The target is an Lrp/AsnC ligand binding domain-containing protein from a Candidatus Bathyarchaeota archaeon, and the sequence here may be just one domain of it. The binding site spans a helical stretch, neighboring strands and both ends of the chain.

Target sequence: MQISVYILVEVERGEPWQVASEISRIEGVKTAHAVTGQYDIIVYAELDSLETLKDVIKRIHAIEGVQHTQTAVCLP

The binder is a 116-residue nanobody that starts as: EVQLVESGGGLVQPGRSLTLSCAASGFRFKGDLTGWYRQAPGKQRELVAAIMVAYFEIADSVKGRFTISRDNAKNSIYLQMNSLRPEDTALYYCAAIPMSTGTIYWGQGTQVTVSS

The predicted pose of the binder on its target:
């Protein structure tokens, strides 16, 4: 099973490039780009299970500075 | 405030079936990751089944015997447990994992005991 997701990340004032770099090291994350607009980072990930998706979300929220996320899951 | 209420546990003989139910308030199962975990005495809590939209995942130890489903109108998820074995004896927890926070919400658990 492969699950493709886009995760929009809002970072508290500071350093979205550093947070994006940390996110990019999470297994399954393909890209993590600091961006302009309402959100600070757009993440694309390809994951092999729902348990892995849960773990990725928890790891993103554990990063200092992460305030909110919104996840769009690609339907099969 | 997220509240999860499990029901349907009990004492059953091996080979029989049970259906567990979990009703949610303050949380919508429709778009978020939800599922069932279990914990036997002296063991770590383990995933049994998870569902999110059109995706589902069943633990290898129960594959072919357990299925998960969701009823959006009742804001509930279910675990159908067939061909129950003594090793399925555990406290079964409903879990909700809102994707916006990564926090895991747990119900109080419903006991399933499989013995002769």
């Amino acid at each position: 099973m492969q699950i493709s997701v886009y995760i929009l990340v809002e970072v508290e004032r500071g350093e979205p490039w550093q947070v994006a770099s940390e996110i990019s090291r999470i297994e399954g994350v393909k890209t993590a780009h600091a961006v302009t607009g309402q959100y600070d980072i757009i993440v694309y990930a390809e994951l092999d299970s729902l348990e892995t998706l849960k773990d990725v979300i928890k790891r993103i929220h554990a990063i200092e500075g992460v305030q909110h996320t919104q996840t769009a899951v690609c339907l099969p | 405030e997220v509240q999860l209420v499990e029901s349907g546990g009990g004492l059953v003989q091996p080979g029989r079936s049970l259906t567990l139910s979990c009703a949610a308030s303050g949380f919508r199962f429709k778009g978020d990751l939800t599922g069932w975990y279990r914990q036997a005495p002296g063991k770590q809590r383990e995933l049994v089944a998870a569902i999110m939209v059109a995706y589902f995942e069943i633990a290898d130890s129960v594959k072919g015997r357990f299925t998960i489903s969701r009823d959006n109108a009742k804001n509930s998820i279910y675990l159908q447990m067939n061909s129950l074995r003594p090793e399925d004896t555990a406290l079964y927890y409903c879990a909700a994992i809102p994707m916006s926070t990564g926090t895991i919400y747990w119900g109080q658990g419903t006991q399933v005991t499989v013995s002769s």

The structures here are computer models, and every effect on binding is predicted from them rather than measured. Residues are numbered sequentially along each chain, not by an antibody scheme.

At the outset, the binder's CDR2 loop lies against target L50 and the chain ends, while CDR3 reaches from target K54 to T71. Binder L33 in CDR1 meets target L50 and K54, and framework residues Y37 and L47 meet target E51. Each design makes replacements in the best binder so far, which I call the parent.

The first design makes the replacement Y55Q in CDR2. The parent's tyrosine rests against target M1, I3, L50, V73 and P76 and hydrogen bonds to the backbone of C74. Y55Q is predicted to be highly detrimental to binding, and the variant has no reliable placement on the target. Glutamine can hydrogen bond too, but it probably cannot stand in for a broad ring among these nonpolar side chains.

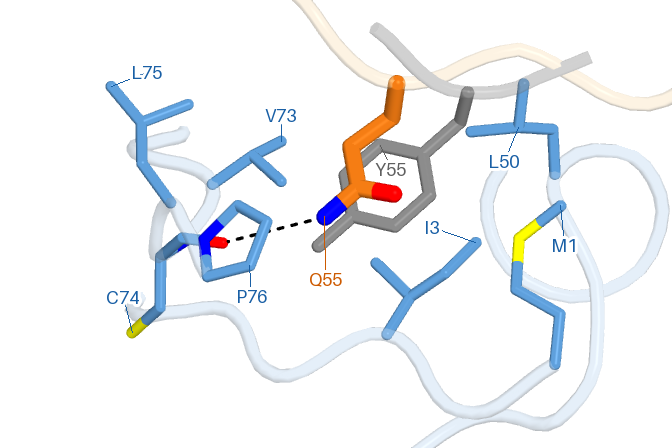
Y55Q near target M1, I3, L50, V73 and P76, with the old side chain gray, the new one orange and target residues blue. Each close-up shows one of several predicted models, with close polar atoms joined by dashes; the description keeps to bonds found in a majority of the models.

Y55R comes next, paired with E57D. Alongside the tyrosine's contacts, this involves binder E57, which hydrogen bonds to the backbone of target L50 and E51. My read of the prediction is a probable loss in affinity. No dependable pose emerges. Arginine may be a poor match for a greasy patch, and aspartate may be too short to reach the backbone, but the two effects can't be separated.

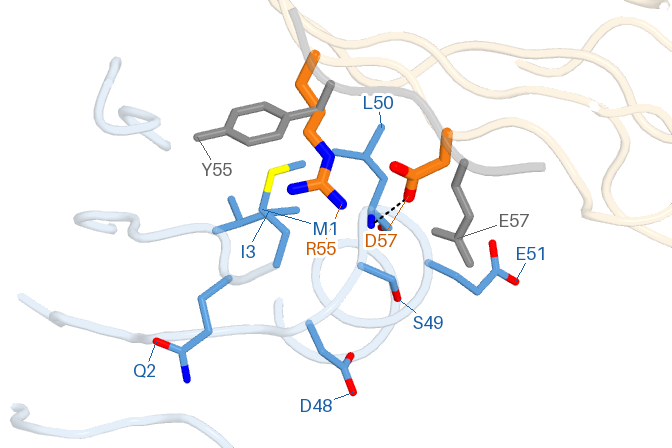
Y55R and E57D beside target M1 to I3 and D48 to E51.

Another design combines Y55G and E57Y with S100L in CDR3, where the serine's backbone hydrogen bonds to target H61 and T69. The prediction is a large regression from the parent, with no trustworthy structure to inspect. Losing both the ring at 55 and the carboxylate at 57 is a plausible cause, though the leucine could contribute.

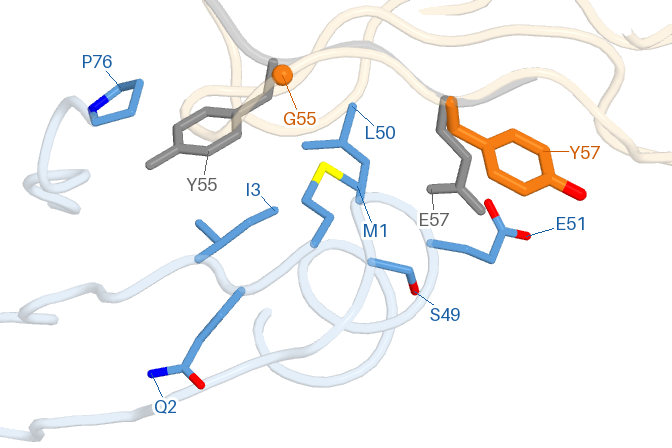
Y55G and E57Y, with the variant laid onto the parent's pose, near target M1, I3, L50, E51 and P76.

I97L and I104L replace two CDR3 isoleucines. Binder I97 leans on target K54, while I104 only grazes K54 and K58. Judged against the parent, this design's predicted hold is firmer, and both replacements carry forward.

L97 now touches target I57 as well as K54, and L104 just brushes K58. Binder Y37 adds packing with target E51 and a hydrogen bond to K54. The backbone of binder M99 gains a bond to target H61, while that of S100 loses its bond to T69. Leucine branches farther from the backbone, which may help position 97 fit the helix, although neither replacement is tested alone.

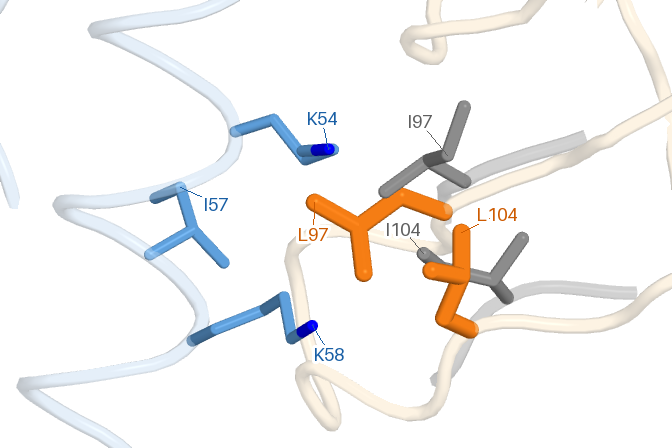
I97L and I104L with target K54, I57 and K58.

D32Y, A54G and M99L put one replacement in each CDR. Binder D32 has no lasting contact, and A54 sits against target P76. M99 touches target L53, I57 and T71, with backbone hydrogen bonds to H61 and T69. Predicted binding improves, so this becomes the parent.

Y32 stays off the target, G54 hardly meets P76, and L99 concentrates on T71 through packing and a backbone hydrogen bond. Binder Y37 loses its bond to target K54, and binder M52 and S100 lose packing with target L53 and H68, respectively. These contacts don't readily explain the gain, and no single replacement can claim it.

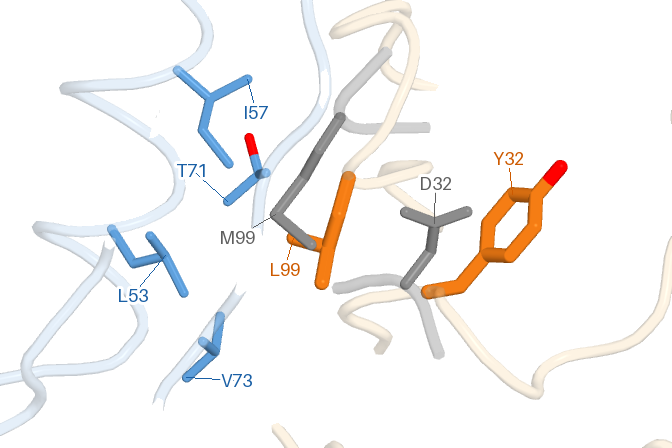
M99L and D32Y, shown with target L53, I57, T71 and V73.

The next design carries A50V, L99V and G102E. Binder A50 touches target L50, L99 engages T71, and G102 skims target I57, K58 and H61. Together, the replacements are predicted to be very damaging to binding, and the pose is uncertain. Two small residues grow while position 99 becomes shorter and branches near its backbone, so crowding and lost packing are both possible.

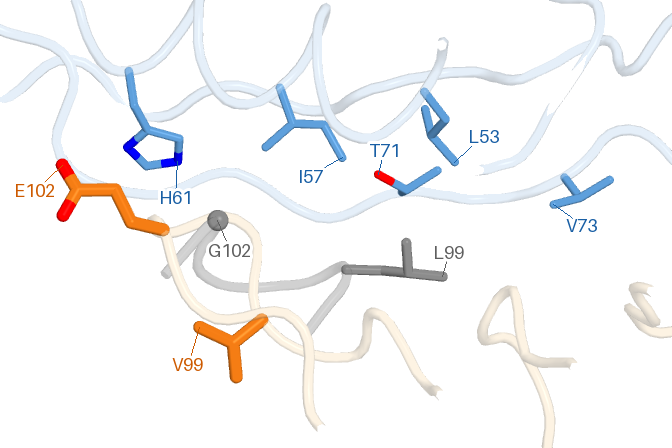
L99V and G102E near target L53, I57, H61, T71 and V73.

G54D replaces the binder glycine that lightly touches target P76. I read this prediction as a probable large loss in affinity. Without a settled pose, the reason is a guess: alanine and glycine have both served here, so the loop may have little tolerance for a larger, charged group beside the proline.

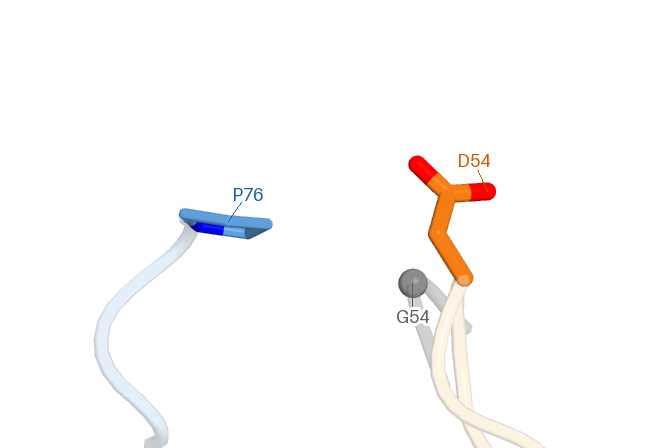
G54D next to target P76.

L99H changes the leucine that lies against target T71 and bonds to it through the backbone. The computed result is a steep step down from the parent, and the binder finds no convincing placement. Methionine and leucine are both flexible and nonpolar, whereas histidine's rigid, polar ring may fit this spot poorly.

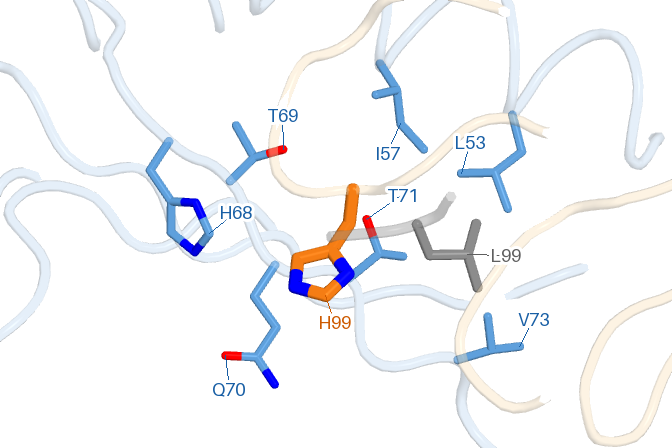
L99H among target L53, I57, H68 to T71 and V73.

S100G and T101P alter the adjoining stretch of CDR3. In the parent, S100 makes glancing contact with target H68, T69 and Q70, and T101 with H61 and T69. The modelled hold is much looser, with no clear pose. Such light contacts suggest that the cost lies in loop shape, since glycine adds flexibility while proline restricts the backbone and removes a hydrogen bond donor.

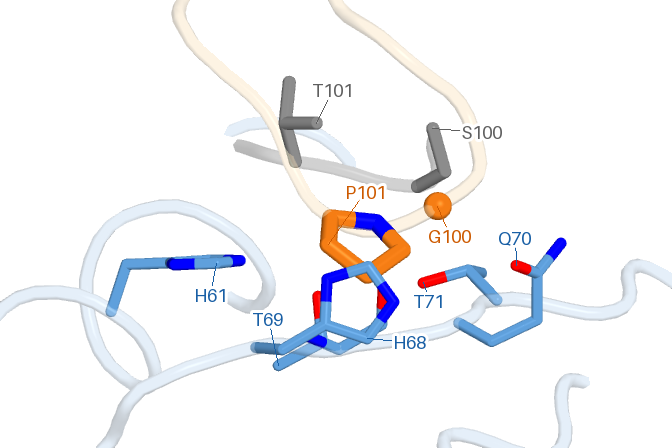
S100G and T101P, with the variant laid onto the parent's pose, beside target H61 and H68 to T71.

A50M lengthens the binder alanine that rests on target L50. Predicted binding deteriorates sharply. The methionine reaches target M1, I3 and L50, but the binder shifts. Its Y37 trades the original bond to target E51 for bonds to the backbone of L50 and E51, its L47 leaves E51, and its L33 leaves K54. The extra bulk probably pushes the binder out of position, so more contacts at one residue can come at the expense of the rest.

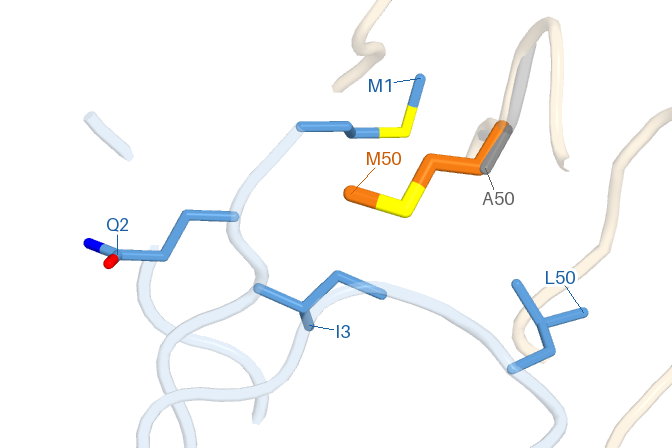
A50M, with the parent laid onto the new pose, near target M1, Q2, I3 and L50.

G31D replaces a CDR1 glycine that has no consistent contact with the target. It is predicted to benefit binding and joins the parent. The aspartate makes no steady contact either. Elsewhere, binder L104 settles against target K54, and L99 loses its backbone bond to T71. The effect may be indirect, as the contacts offer no clear explanation.

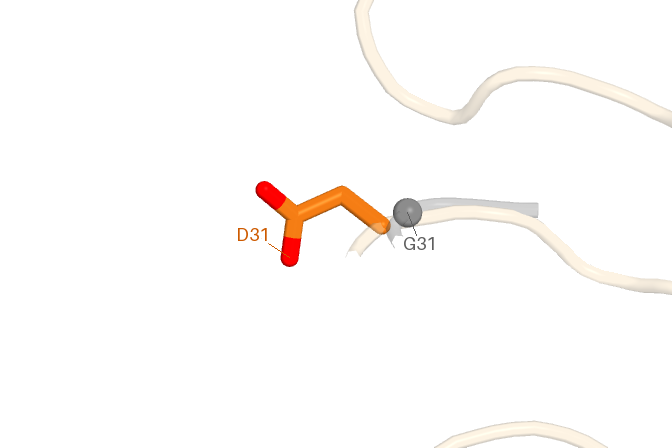
G31D, with no target residue close enough to draw.

E57K and T101S arrive together. Binder E57 touches target M1 and L50 and bonds to the backbone of L50 and E51, while the backbone of T101 bonds to target H61. The prediction points to a large loss in affinity.

K57 turns to target M1 and Q2, bonding to the Q2 backbone, and S101 merely brushes target I57. The pose moves, taking binder L33 and Y37 off target K54 and breaking Y37's bond to E51. A likely reason is that glutamate accepts hydrogen bonds from backbone NH groups at the start of the target helix, which lysine cannot do.

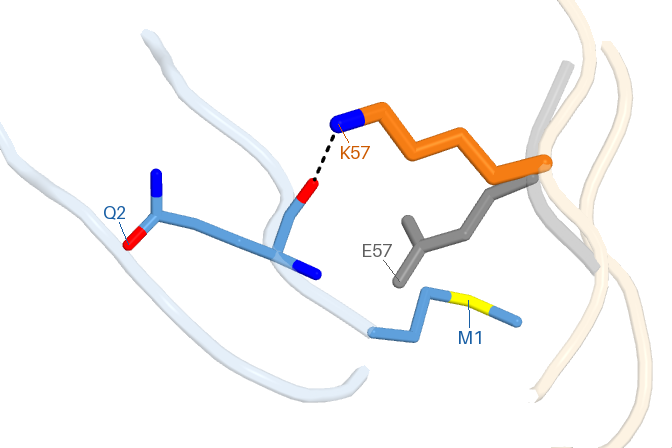
E57K, with the parent laid onto the new pose, beside target M1 and Q2.

T34M and E57S pair a CDR1 position that has no regular contact with that same backbone-bonding glutamate. The design is a predicted regression from the parent. M34 grazes target L50, and S57 keeps only the M1 contact. Again the binder shifts, and its Y37 loses the bond to target E51. Serine is probably too short to replace glutamate, though the share due to T34M is unknown.

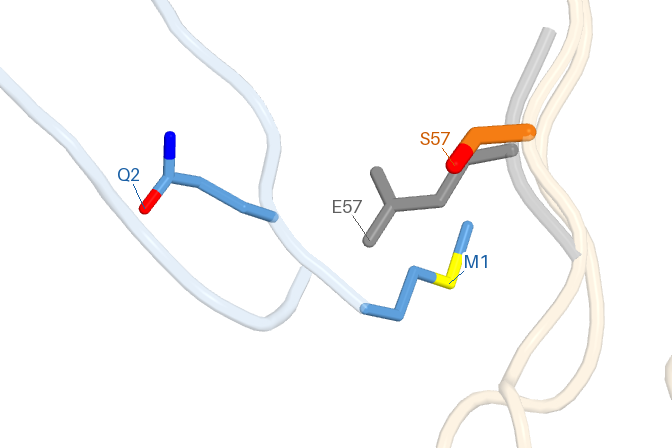
E57S near target M1 and Q2, with the parent overlaid on the new pose.

Y55L and S100N replace the tyrosine nestled between target L50 and the chain ends, and the serine that skims target H68 to Q70. Against the parent, the expected hold is far looser, and no pose stands out. S100N clouds the comparison, but the result suggests that a nonpolar side chain at 55 is not enough without tyrosine's shape or its bond to target C74.

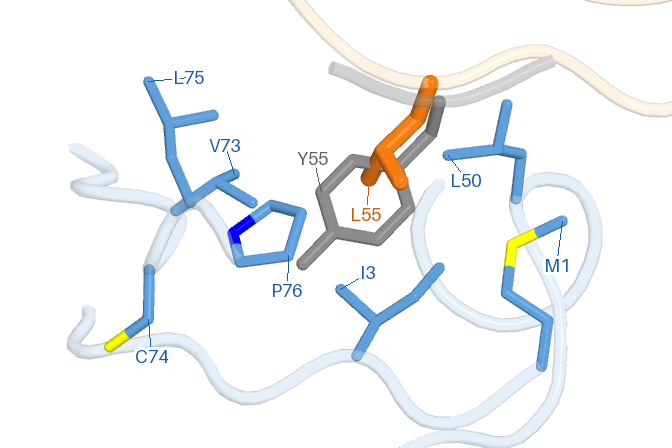
Y55L with target M1, I3, L50 and V73 to P76.

E57A, on its own, removes the carboxylate that bonds to the backbone of target L50 and E51. Computed binding deteriorates greatly. A57 touches only target M1, and the binder slides, its L33 moving from target K54 to I3 and its Y37 toward L50. With no second replacement involved, this is the clearest sign that the glutamate helps fix the pose.

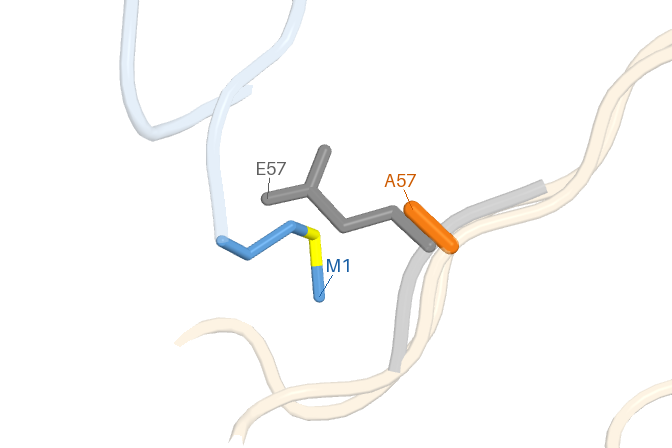
E57A beside target M1, with the parent laid onto the new pose.

P98D replaces a CDR3 proline that makes no sustained contact with the target. The change is predicted to be beneficial for binding, and it carries forward. D98 also stays clear, but binder T101 gains a backbone-to-backbone hydrogen bond with target T69, while binder L33 loses touch with K54. Removing proline's constraint may let the loop line up better with the target strand.

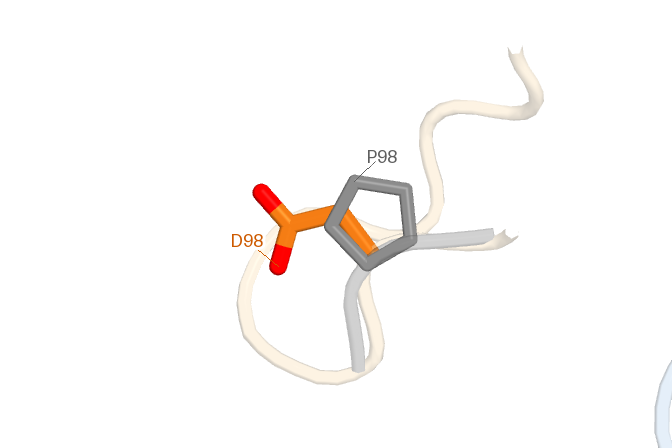
P98D, with no target residue near enough to be shown.

L33I replaces the CDR1 leucine that now rests on target L50 and L53. My read of the prediction is a probable drop in affinity. Isoleucine touches the same residues, yet binder L97 loses target I57, and S100 and T101 lose backbone bonds to target H68 and T69, respectively. The different branching may nudge CDR3 out of place.

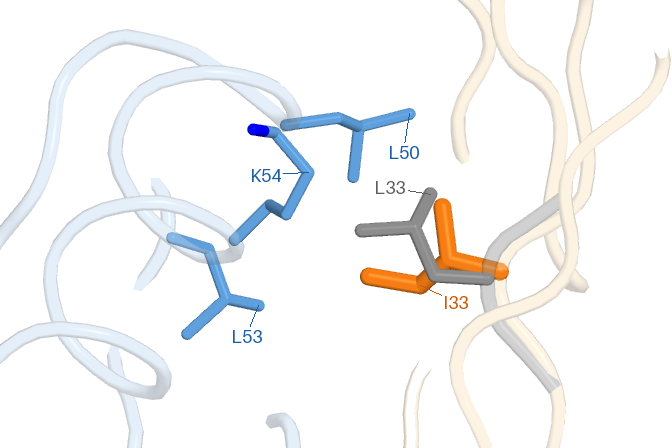
L33I with target L50, L53 and K54.

The best design overall is the one made by P98D, carrying G31D, D32Y, A54G, I97L, P98D, M99L and I104L. It is predicted to bind far better than the starting nanobody, and its interface is modelled with confidence.

Final sequence: EVQLVESGGGLVQPGRSLTLSCAASGFRFKDYLTGWYRQAPGKQRELVAAIMVGYFEIADSVKGRFTISRDNAKNSIYLQMNSLRPEDTALYYCAALDLSTGTLYWGQGTQVTVSS

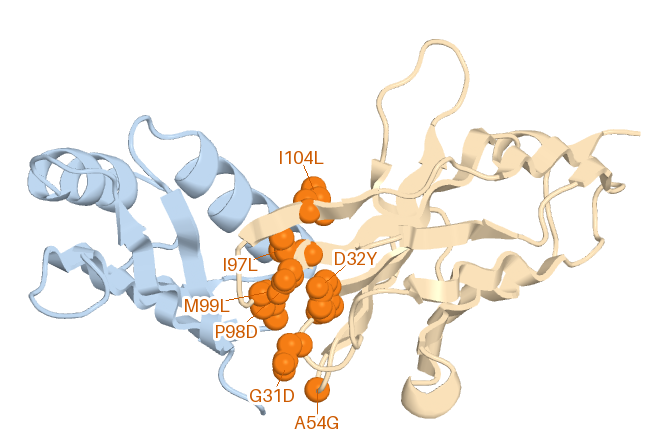
The whole final complex, with the target pale blue, the binder pale orange and side chains that differ from the start as orange spheres.

For this target, the predictions favor two anchors in the binder's CDR2. One is tyrosine at 55, covering target M1, I3, L50, V73 and P76 while bonding to the C74 backbone. The other is glutamate at 57, with the reach and charge to meet the backbone of target L50 and E51. Around them, the favored binder keeps small residues at 50 and 54 and leucine at 33. Its M52 and V53 add nonpolar contact and its Y37 and L47 meet target E51, though these four are never varied.

In CDR3, the predictions favor leucine at 97 against target K54 and I57, leucine at 99 against T71, and a backbone able to hydrogen bond with target H61, H68, T69 and T71. Positions off the interface count too, with aspartate preferred at binder 31 and 98. They argue against replacing either anchor, adding bulk at binder 50, or placing isoleucine at 33, aspartate at 54, histidine at 99, or a glycine and proline pair at 100 and 101.